The binder covered a stretch of β-strands and neighbouring loops on a DUF4251 domain-containing protein from Nonlabens, a surface that mixed charged, polar and nonpolar side chains. It was a nanobody of 122 residues, numbered here sequentially along the chain, as is the target, rather than by an antibody scheme. All structures were modelled, and their effects on binding were computed rather than measured.

Target sequence: MKKLITGLLVLISLSLISCKSSFTETKRMELTAIQKDLESKSFEFQADAAFPFQTQAFNNVANDLLLQTGNNANRINLQGNNYSVQVGEKKAQFNLPFYGERRLSGGYNGDNTGFDFTSAIEVSNNQIIAKNGYLSYKFKASNKTESVDVELMIYSLNSVNLSVNSSHRTFMKYEGTLIFKEIE

Starting nanobody: QVQLVESGGGLVQPGGSLRLSCAASGFDIDFGGMGWYRQAPGKQRELVARFVLGFSAKYADSVKGRFTISGDNAKNTVYLQMNSLKPEDTAVYYCNAKESGGAIGGPSEDYWGQGTQVTVSS

A model of the two together, with the target as the first chain:
């Protein structure tokens, strides 16, 4: 009786370890493949939603404007608008909307031109965060008047968060997908 | 001062090919948006192709598979290779350069060339 119970407990433990190991190993292999592709290929982040940093001033203005489009200040649907960040070996092209306050020019403007520029980039991180199950890819981009720090938190090609921290604007987060492209 | 000079237009038979060139000065094509637009008589100017050099191009549906936008960074020049030309492609073709407005608001600046005529006729 004790041997049968002990054998059953060992089998259950082995099943749990095997299941966890399989899940973790599969995710690690997926993120490792993406990590290699990020180093060697051009890619495009396609934005499906924006998540503005919530301030009282932003919420007071944005909710009135956004209700007419079926959006709200917490999540703005971007599907169908072709908002993206294209990243090559030495440069990135931004086409992203901005919803928030500007830090250096004063005040809030919901009708701003967004991030619409191409610049050289400096990649500062390409690291798998195994504890949290994502890959962190970071770079800096700047134009004549503004610098942005960009982080991609990549859970899979279909689950990517892009964060933009600008010297001139409130923080922005976007949700979307990642597509690798061969250089043609 | 930004200048865009188109060349390579002309008369061509249906099914023929042309290559348009747009030489830019005062504008770095490696860090800006470049494109080709066309305007036929009595019609609005329409996008033909646009890209940032080294990134994916966008094409009008009517030219997909026939036209290719490309560039040579060393010559600061953008091209439009036009194959399988049709009478409907007859238009003045304009080079466009879009200066980034920066990461901070305000409209970006558009610059236009004077255009080059493409005529597709028997």
């Amino acid at each position: 009786m004790k041997k049968l119970i002990t054998g059953l407990l060992v089998l259950i433990s082995l099943s749990l370890i095997s299941c966890k190991s399989s899940f973790t190993e599969t995710k690690r292999m997926e993120l490792t493949a993406i990590q290699k592709d990020l180093e060697s290929k051009s890619f495009e982040f396609q934005a499906d939603a924006a998540f503005p940093f919530q301030t009282q001033a932003f919420n007071n203005v944005a909710n009135d404007l956004l209700l007419q489009t079926g959006n709200n200040a917490n999540r703005i649907n971007l599907q169908g608008n072709n908002y993206s960040v294209q990243v090559g070996e030495k440069k990135a092209q931004f086409n992203l909307p901005f919803y928030g306050e500007r830090r250096l020019s004063g005040g809030y403007n919901g009708d701003n031109t967004g991030f619409d520029f191409t610049s050289a980039i400096e990649v500062s991180n390409n690291q798998i965060i195994a504890k949290n199950g994502y890959l962190s890819y970071k770079f800096k981009a700047s134009n004549k008047t503004e610098s942005v720090d960009v982080e991609l938190m990549i859970y899979s090609l279909n689950s990517v968060n892009l964060s933009v921290n600008s010297s001139h604007r409130t923080f922005m987060k976007y949700e979307g997908t990642l597509i690798f492209k061969e250089i043609e | 001062q930004v200048q865009l000079v188109e060349s390579g237009g002309g008369l061509v038979q249906p099914g023929g090919s042309l290559r348009l060139s747009c030489a830019a000065s005062g504008f770095d094509i490696d860090f800006g948006g470049m494109g080709w637009y066309r305007q036929a008589p009595g019609k609005q100017r329409e996008l033909v192709a646009r890209f940032v050099l080294g990134f994916s191009a966008k094409y009008a549906d009517s030219v997909k598979g026939r036209f290719t936008i490309s560039g040579d960074n060393a010559k600061n020049t953008v091209y439009l290779q036009m194959n399988s030309l049709k009478p409907e492609d007859t238009a003045v073709y304009y080079c466009n350069a879009k200066e980034s407005g920066g990461a901070i608001g305000g409209p970006s600046e558009d610059y236009w060339g004077q255009g080059t005529q493409v005529t597709v006729s028997s």

Each mutant was built on, and compared with, the best design up to that point, called the working design.

The first mutation was aspartate 30 to asparagine, in CDR1. Asp30 formed a salt bridge and a backbone hydrogen bond with the target's Lys91. The predicted effect on binding was neutral, and the mutation was not kept. Asn30 retained the backbone bond and replaced the salt bridge with a hydrogen bond, apparently an adequate substitute.

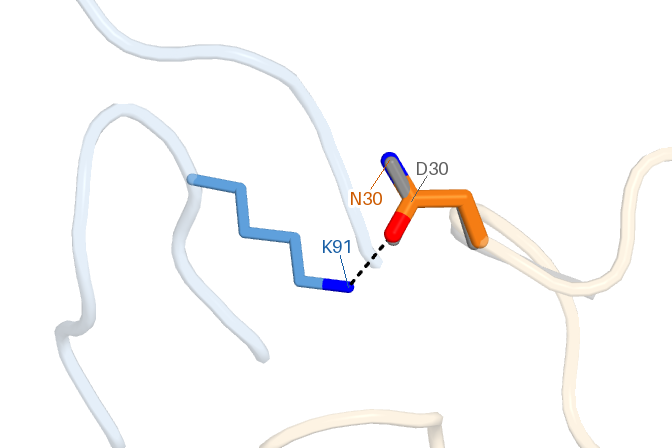
Aspartate 30 to asparagine beside Lys91, with the old side chain gray, the new one orange and target residues blue. Throughout, dashed lines are the polar contacts of just the one model drawn; some don't hold up in repeat predictions, and the text doesn't count them.

Consider next phenylalanine 31 to methionine. The ring rested against the target's Lys91, Thr118, Ser119 and Ala120. Predicted binding hardly changed, so Phe31 stayed. Methionine reached only Ser119 and Ala120, and CDR3 lost some contact with the target's Phe115 and Phe117, losses that seemed to matter little.

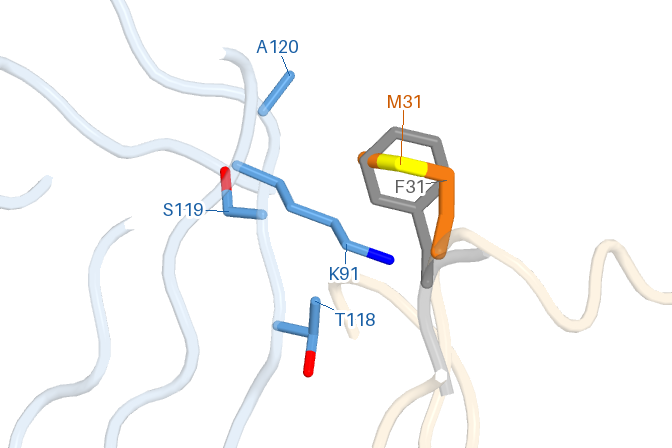
Phenylalanine 31 to methionine, with target Lys91, Thr118, Ser119 and Ala120.

In CDR3, isoleucine 104 to arginine replaced a residue touching the target's Arg102, Glu146, His168 and Arg169. This left the modelled grip about the same and was set aside. Arg104 made a backbone hydrogen bond to Arg102 and lay against the target's Gly106, Gly107 and Thr145, perhaps trading one set of contacts for an equivalent one.

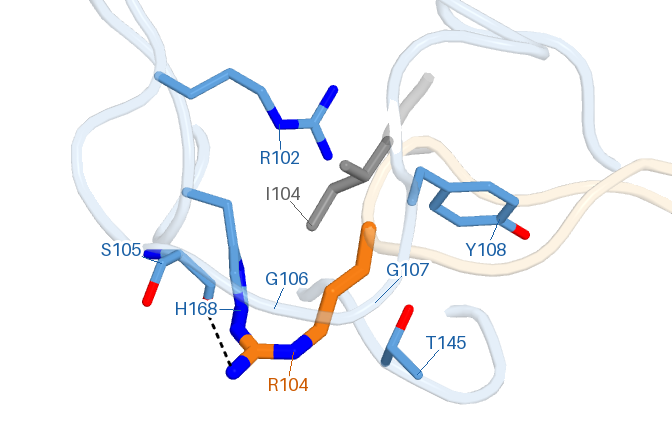
Isoleucine 104 to arginine, with target Arg102, Gly106, Gly107, Thr145 and His168.

Serine 56 to arginine altered CDR2, where the serine hydrogen-bonded to the target's Lys181 and, through its backbone, to Gln86. The computed effect was favorable, and this mutant became the working design. Arg56 kept the backbone bond and gained a salt bridge to the target's Glu44, which probably outweighed its closeness to the positive Lys181.

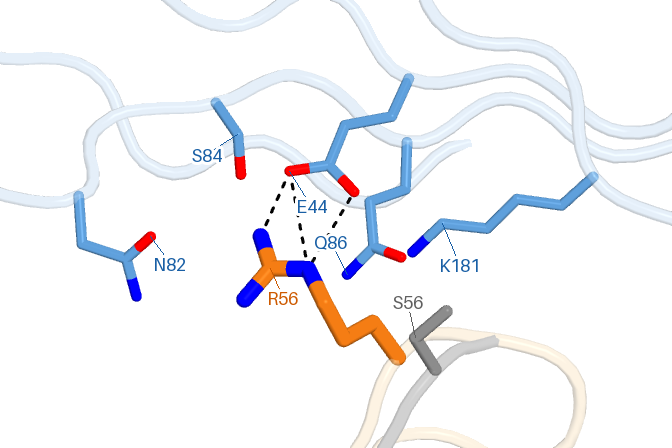
Serine 56 to arginine, with target Glu44, Gln86 and Lys181.

Phenylalanine 31 to tyrosine added a hydroxyl to the ring lying against the target's Lys91, Ser119 and Ala120. It made no real difference to predicted binding and was not adopted. Tyrosine touched the same residues, and its hydroxyl apparently found no partner.

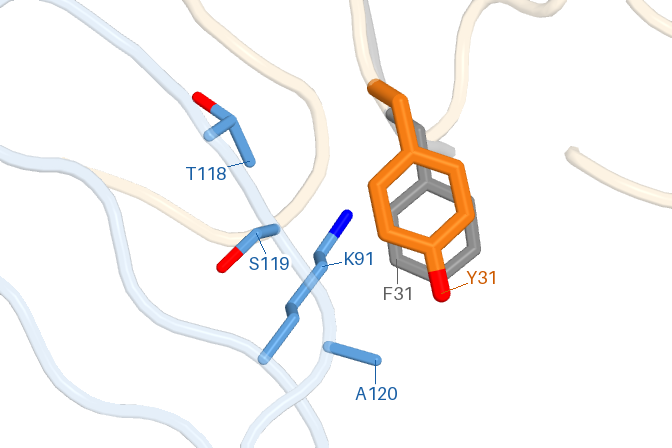
Phenylalanine 31 to tyrosine, with target Lys91, Thr118, Ser119 and Ala120.

One mutant combined aspartate 30 to asparagine, alanine 103 to isoleucine and isoleucine 104 to leucine. On the target, Asp30 engaged Lys91; Ala103 touched Phe115, Phe117 and Glu146; and Ile104 touched Glu146, His168 and Arg169. Grafting these onto the working design improved its predicted grip, and all three were carried forward.

Ile103 settled among the target's Phe117, Ser119, Ser142, Asn143, Glu146, Ser147 and Val148. Leu104 stayed against Glu146 and His168, Asn30 hydrogen-bonded to Lys91, and the binder's Gly101 gained a backbone-to-backbone hydrogen bond with the target's Asp116. Since Asn30 had been neutral alone, better CDR3 packing was the likelier cause, though neither CDR3 mutation was isolated.

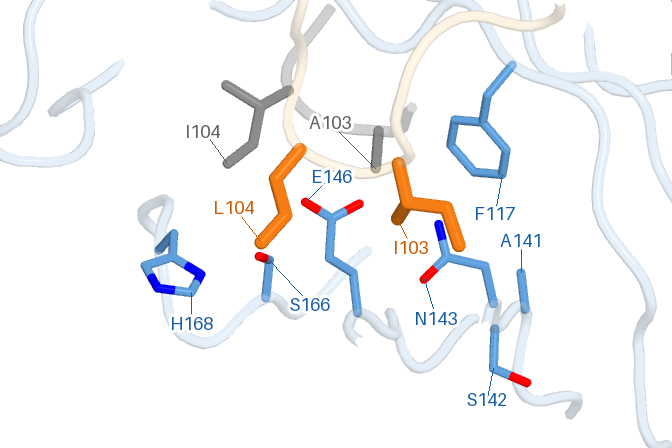
Alanine 103 to isoleucine and isoleucine 104 to leucine, with target Phe117, Ser142, Asn143, Glu146 and His168.

Asparagine 30 to lysine changed a hydrogen-bonding partner of the target's Lys91. The predicted effect was strongly detrimental, and Asn30 remained. No reliable binding arrangement emerged, so the contacts were unknown, but repulsion between the lysines would explain why negative and neutral residues were tolerated here and a positive one was not.

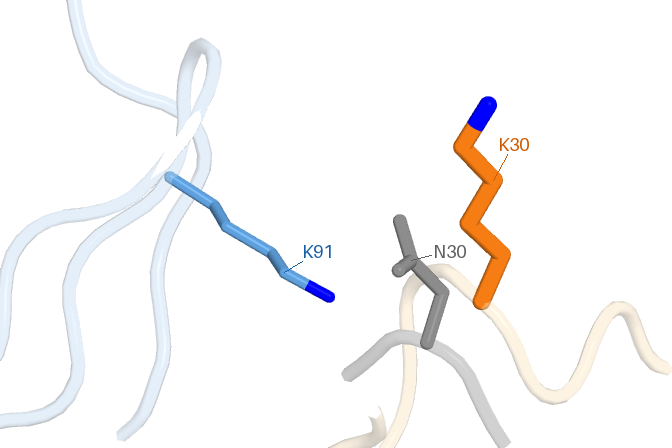
Asparagine 30 to lysine, with target Lys91.

Isoleucine 103 to threonine put a smaller, polar residue into the site around the target's Phe117 and Val148. It hurt predicted binding and was dropped. Thr103 only grazed the target's Asp116 and Asn143, and the binder's Ser100 and Gly101 lost their hydrogen bonds to the target's backbone. The larger nonpolar side chain had probably anchored the loop.

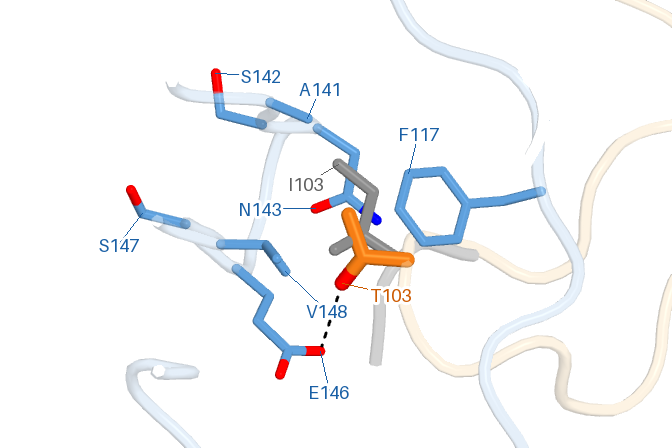
Isoleucine 103 to threonine, with target Phe117, Ser142, Asn143, Glu146 and Val148.

Isoleucine 103 to glutamate introduced a charge into the same site, which also included the target's Glu146. The modelled grip loosened, so Ile103 was retained. The nanobody repositioned, and Glu103 formed a salt bridge with the target's Arg102, which apparently could not repay the lost packing.

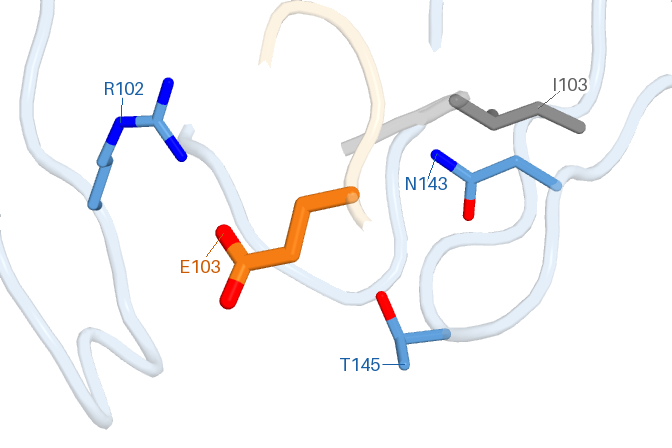
Isoleucine 103 to glutamate, with target Arg102, Asn143 and Thr145 and the old binder laid onto the new pose.

Serine 100 to isoleucine replaced a CDR3 residue that hydrogen-bonded to the backbone of the target's Thr118. The computed effect was severely detrimental, and the serine stayed. Ile100 touched the target's Asp116 and Phe117, but the Thr118 bond disappeared, as did that from the binder's Gly101 to Asp116. Nonpolar bulk seemed a poor substitute for hydrogen bonding along this strand.

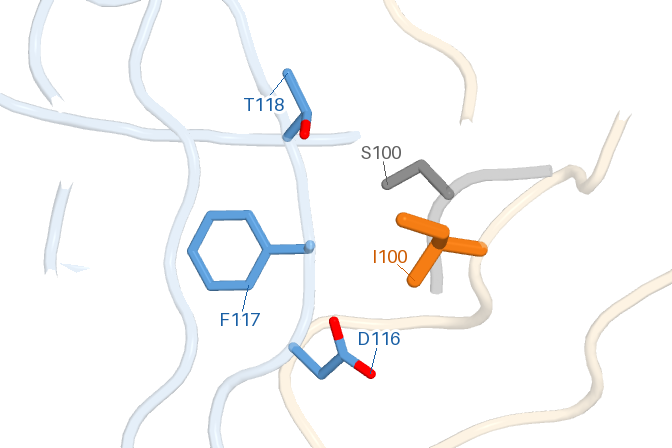
Serine 100 to isoleucine, with target Asp116, Phe117 and Thr118.

Next came glycine 105 to tryptophan, at a CDR3 position that merely brushed the target's Arg169. It was predicted to hurt binding badly and was discarded. Trp105 lay against the target's Arg102, while the binder's Ile103 lost contact with Ser119. The loop may have needed glycine's small size or backbone freedom.

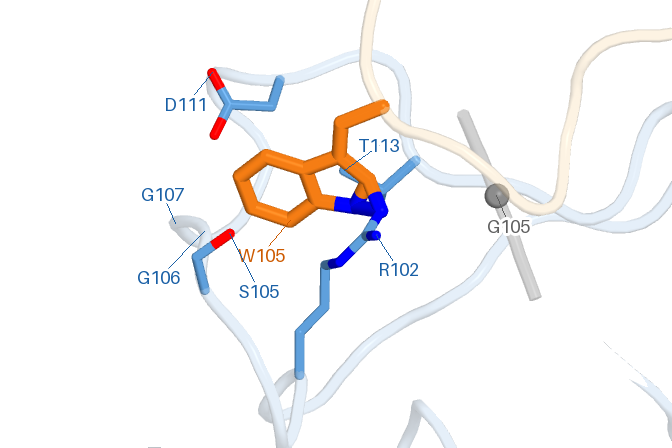
Glycine 105 to tryptophan, with target Arg102, Ser105, Gly106 and Gly107 and the old binder laid onto the new pose.

Another mutant joined phenylalanine 51 to leucine, valine 52 to leucine and isoleucine 103 to glutamine. In CDR2, Phe51 had no consistent contact and Val52 touched the target's Gln93; Ile103 filled the site by the target's Phe117. Together they greatly loosened the predicted grip, and none was kept. No dependable complex was obtained. Glutamine was a plausible culprit, given the other polar residues tried at 103, but the blame could not be assigned.

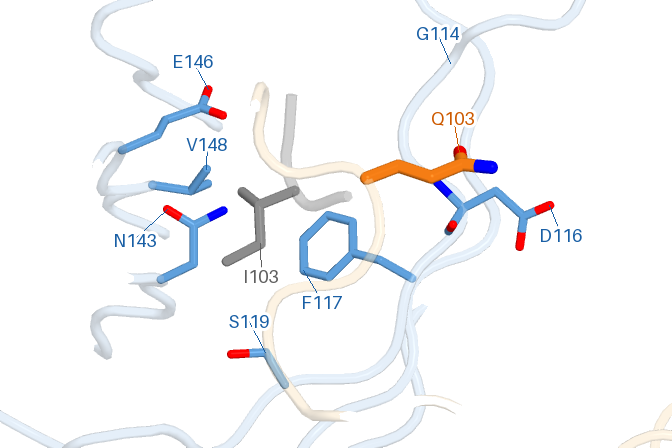
Isoleucine 103 to glutamine, with target Phe117, Ser119, Asn143, Glu146 and Val148.

Valine 52 to histidine, made alone, enlarged the residue touching the target's Gln93. Its predicted effect was strongly detrimental, so Val52 remained. His52 kept that contact and hydrogen-bonded to the target's Thr118, but the nanobody moved, breaking the hydrogen bonds made by its Ser100 and Gly101. The ring probably needed more room than was available.

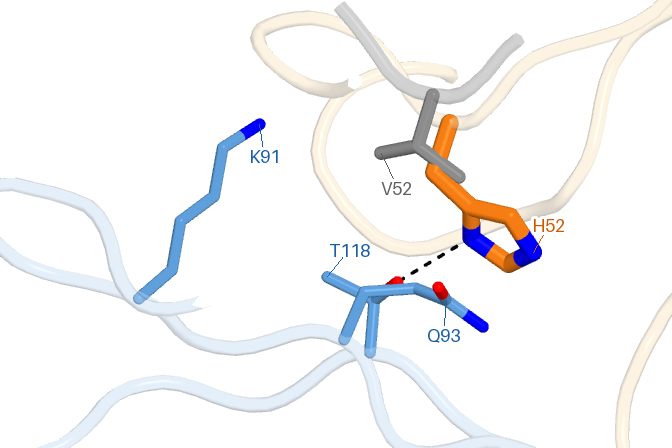
Valine 52 to histidine, with target Lys91, Gln93 and Thr118.

Aspartate 110 to asparagine removed a charge from a CDR3 residue with no lasting target contact. It helped predicted binding, and the mutant became the working design. Asn110 made no persistent contact either, so the interface did not explain the result.

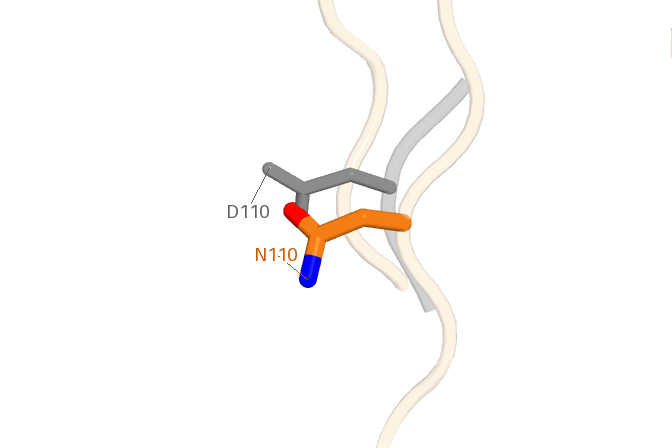
Aspartate 110 to asparagine, with no target residue close enough to be drawn.

Arginine 56 to aspartate reversed the charge that paired with the target's Glu44 and sat near Lys181. The modelled grip weakened, and Arg56 was kept. Asp56 formed a salt bridge with Lys181 but brought negative charge close to Glu44. Since arginine had also outperformed serine, Glu44 appeared to be the more valuable partner.

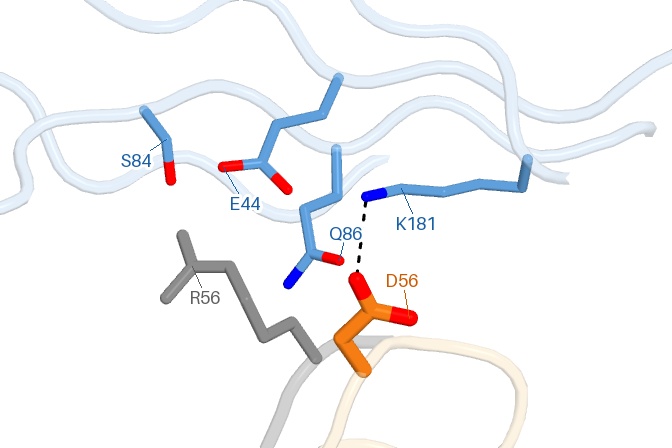
Arginine 56 to aspartate, with target Glu44, Gln86 and Lys181.

Glycine 105 to serine added a small side chain where the loop skimmed the target's Arg103 and Arg169. The computed effect was severely detrimental, and Gly105 stayed. Ser105 found no stable contact, the nanobody shifted, and its Ile103 lost the target's Phe117, Ser142 and Asn143. With serine faring badly as tryptophan had, the loop probably required a backbone shape that favors glycine.

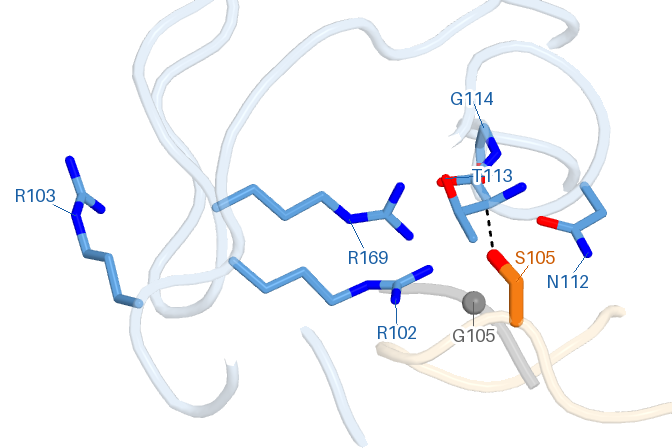
Glycine 105 to serine, with target Arg102, Arg103 and Arg169.

Phenylalanine 55 to leucine changed a CDR2 ring spread over the target's Gln86, Val87, Gly88, Lys91, Ala92 and Gln93. It hurt predicted binding and was not kept. Leu55 reached only Gln86, Lys91 and Gln93, and the binder's Asn30 and Phe31 no longer packed against Lys91. A broad, flat ring probably covered these strands better.

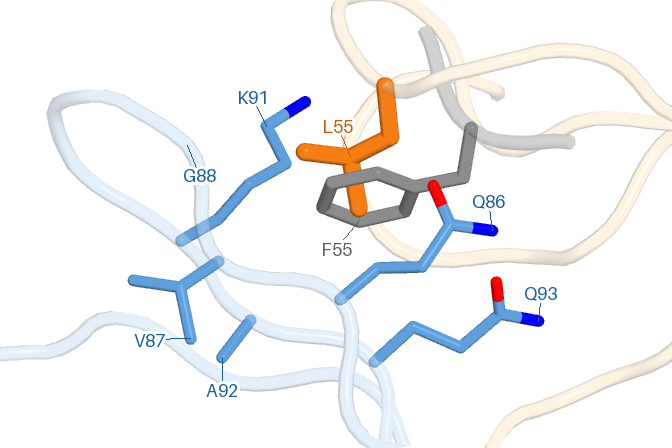
Phenylalanine 55 to leucine, with target Gln86, Val87, Gly88, Lys91, Ala92 and Gln93.

The best design overall therefore carried Asn30, Arg56, Ile103, Leu104 and Asn110. Its interface was modelled with confidence, and it was predicted to bind far better than the starting nanobody.

Final nanobody: QVQLVESGGGLVQPGGSLRLSCAASGFDINFGGMGWYRQAPGKQRELVARFVLGFRAKYADSVKGRFTISGDNAKNTVYLQMNSLKPEDTAVYYCNAKESGGILGGPSENYWGQGTQVTVSS

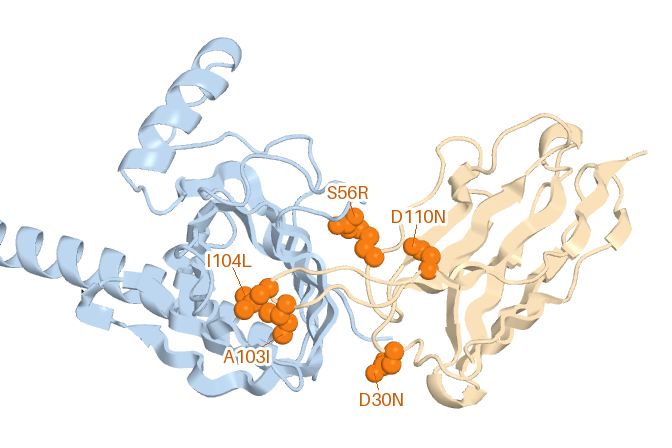
The final complex, with the target pale blue, the binder pale orange and side chains that differ from the start as orange spheres.

The predictions favored a binder anchored by both CDR2 and CDR3. In CDR2, this meant an aromatic ring at 55 across the target's strands, a compact valine at 52 and arginine at 56 facing the target's Glu44. In CDR3, it meant serine at 100 and glycine at 101 bonding to the target's backbone, nonpolar isoleucine at 103 beside the target's Phe117 and Val148, and glycine at 105. Asparagine was preferred to aspartate at 110, for reasons that remained unclear.

Positions 31 and 104 were more forgiving, and position 30 accepted aspartate or asparagine opposite the target's Lys91. The predictions argued against positive charge at 30, negative charge at 56, polar residues at 103, added bulk at 52 or 100, and side chains at 105. A new salt bridge or hydrogen bond did not compensate when the existing anchors were lost.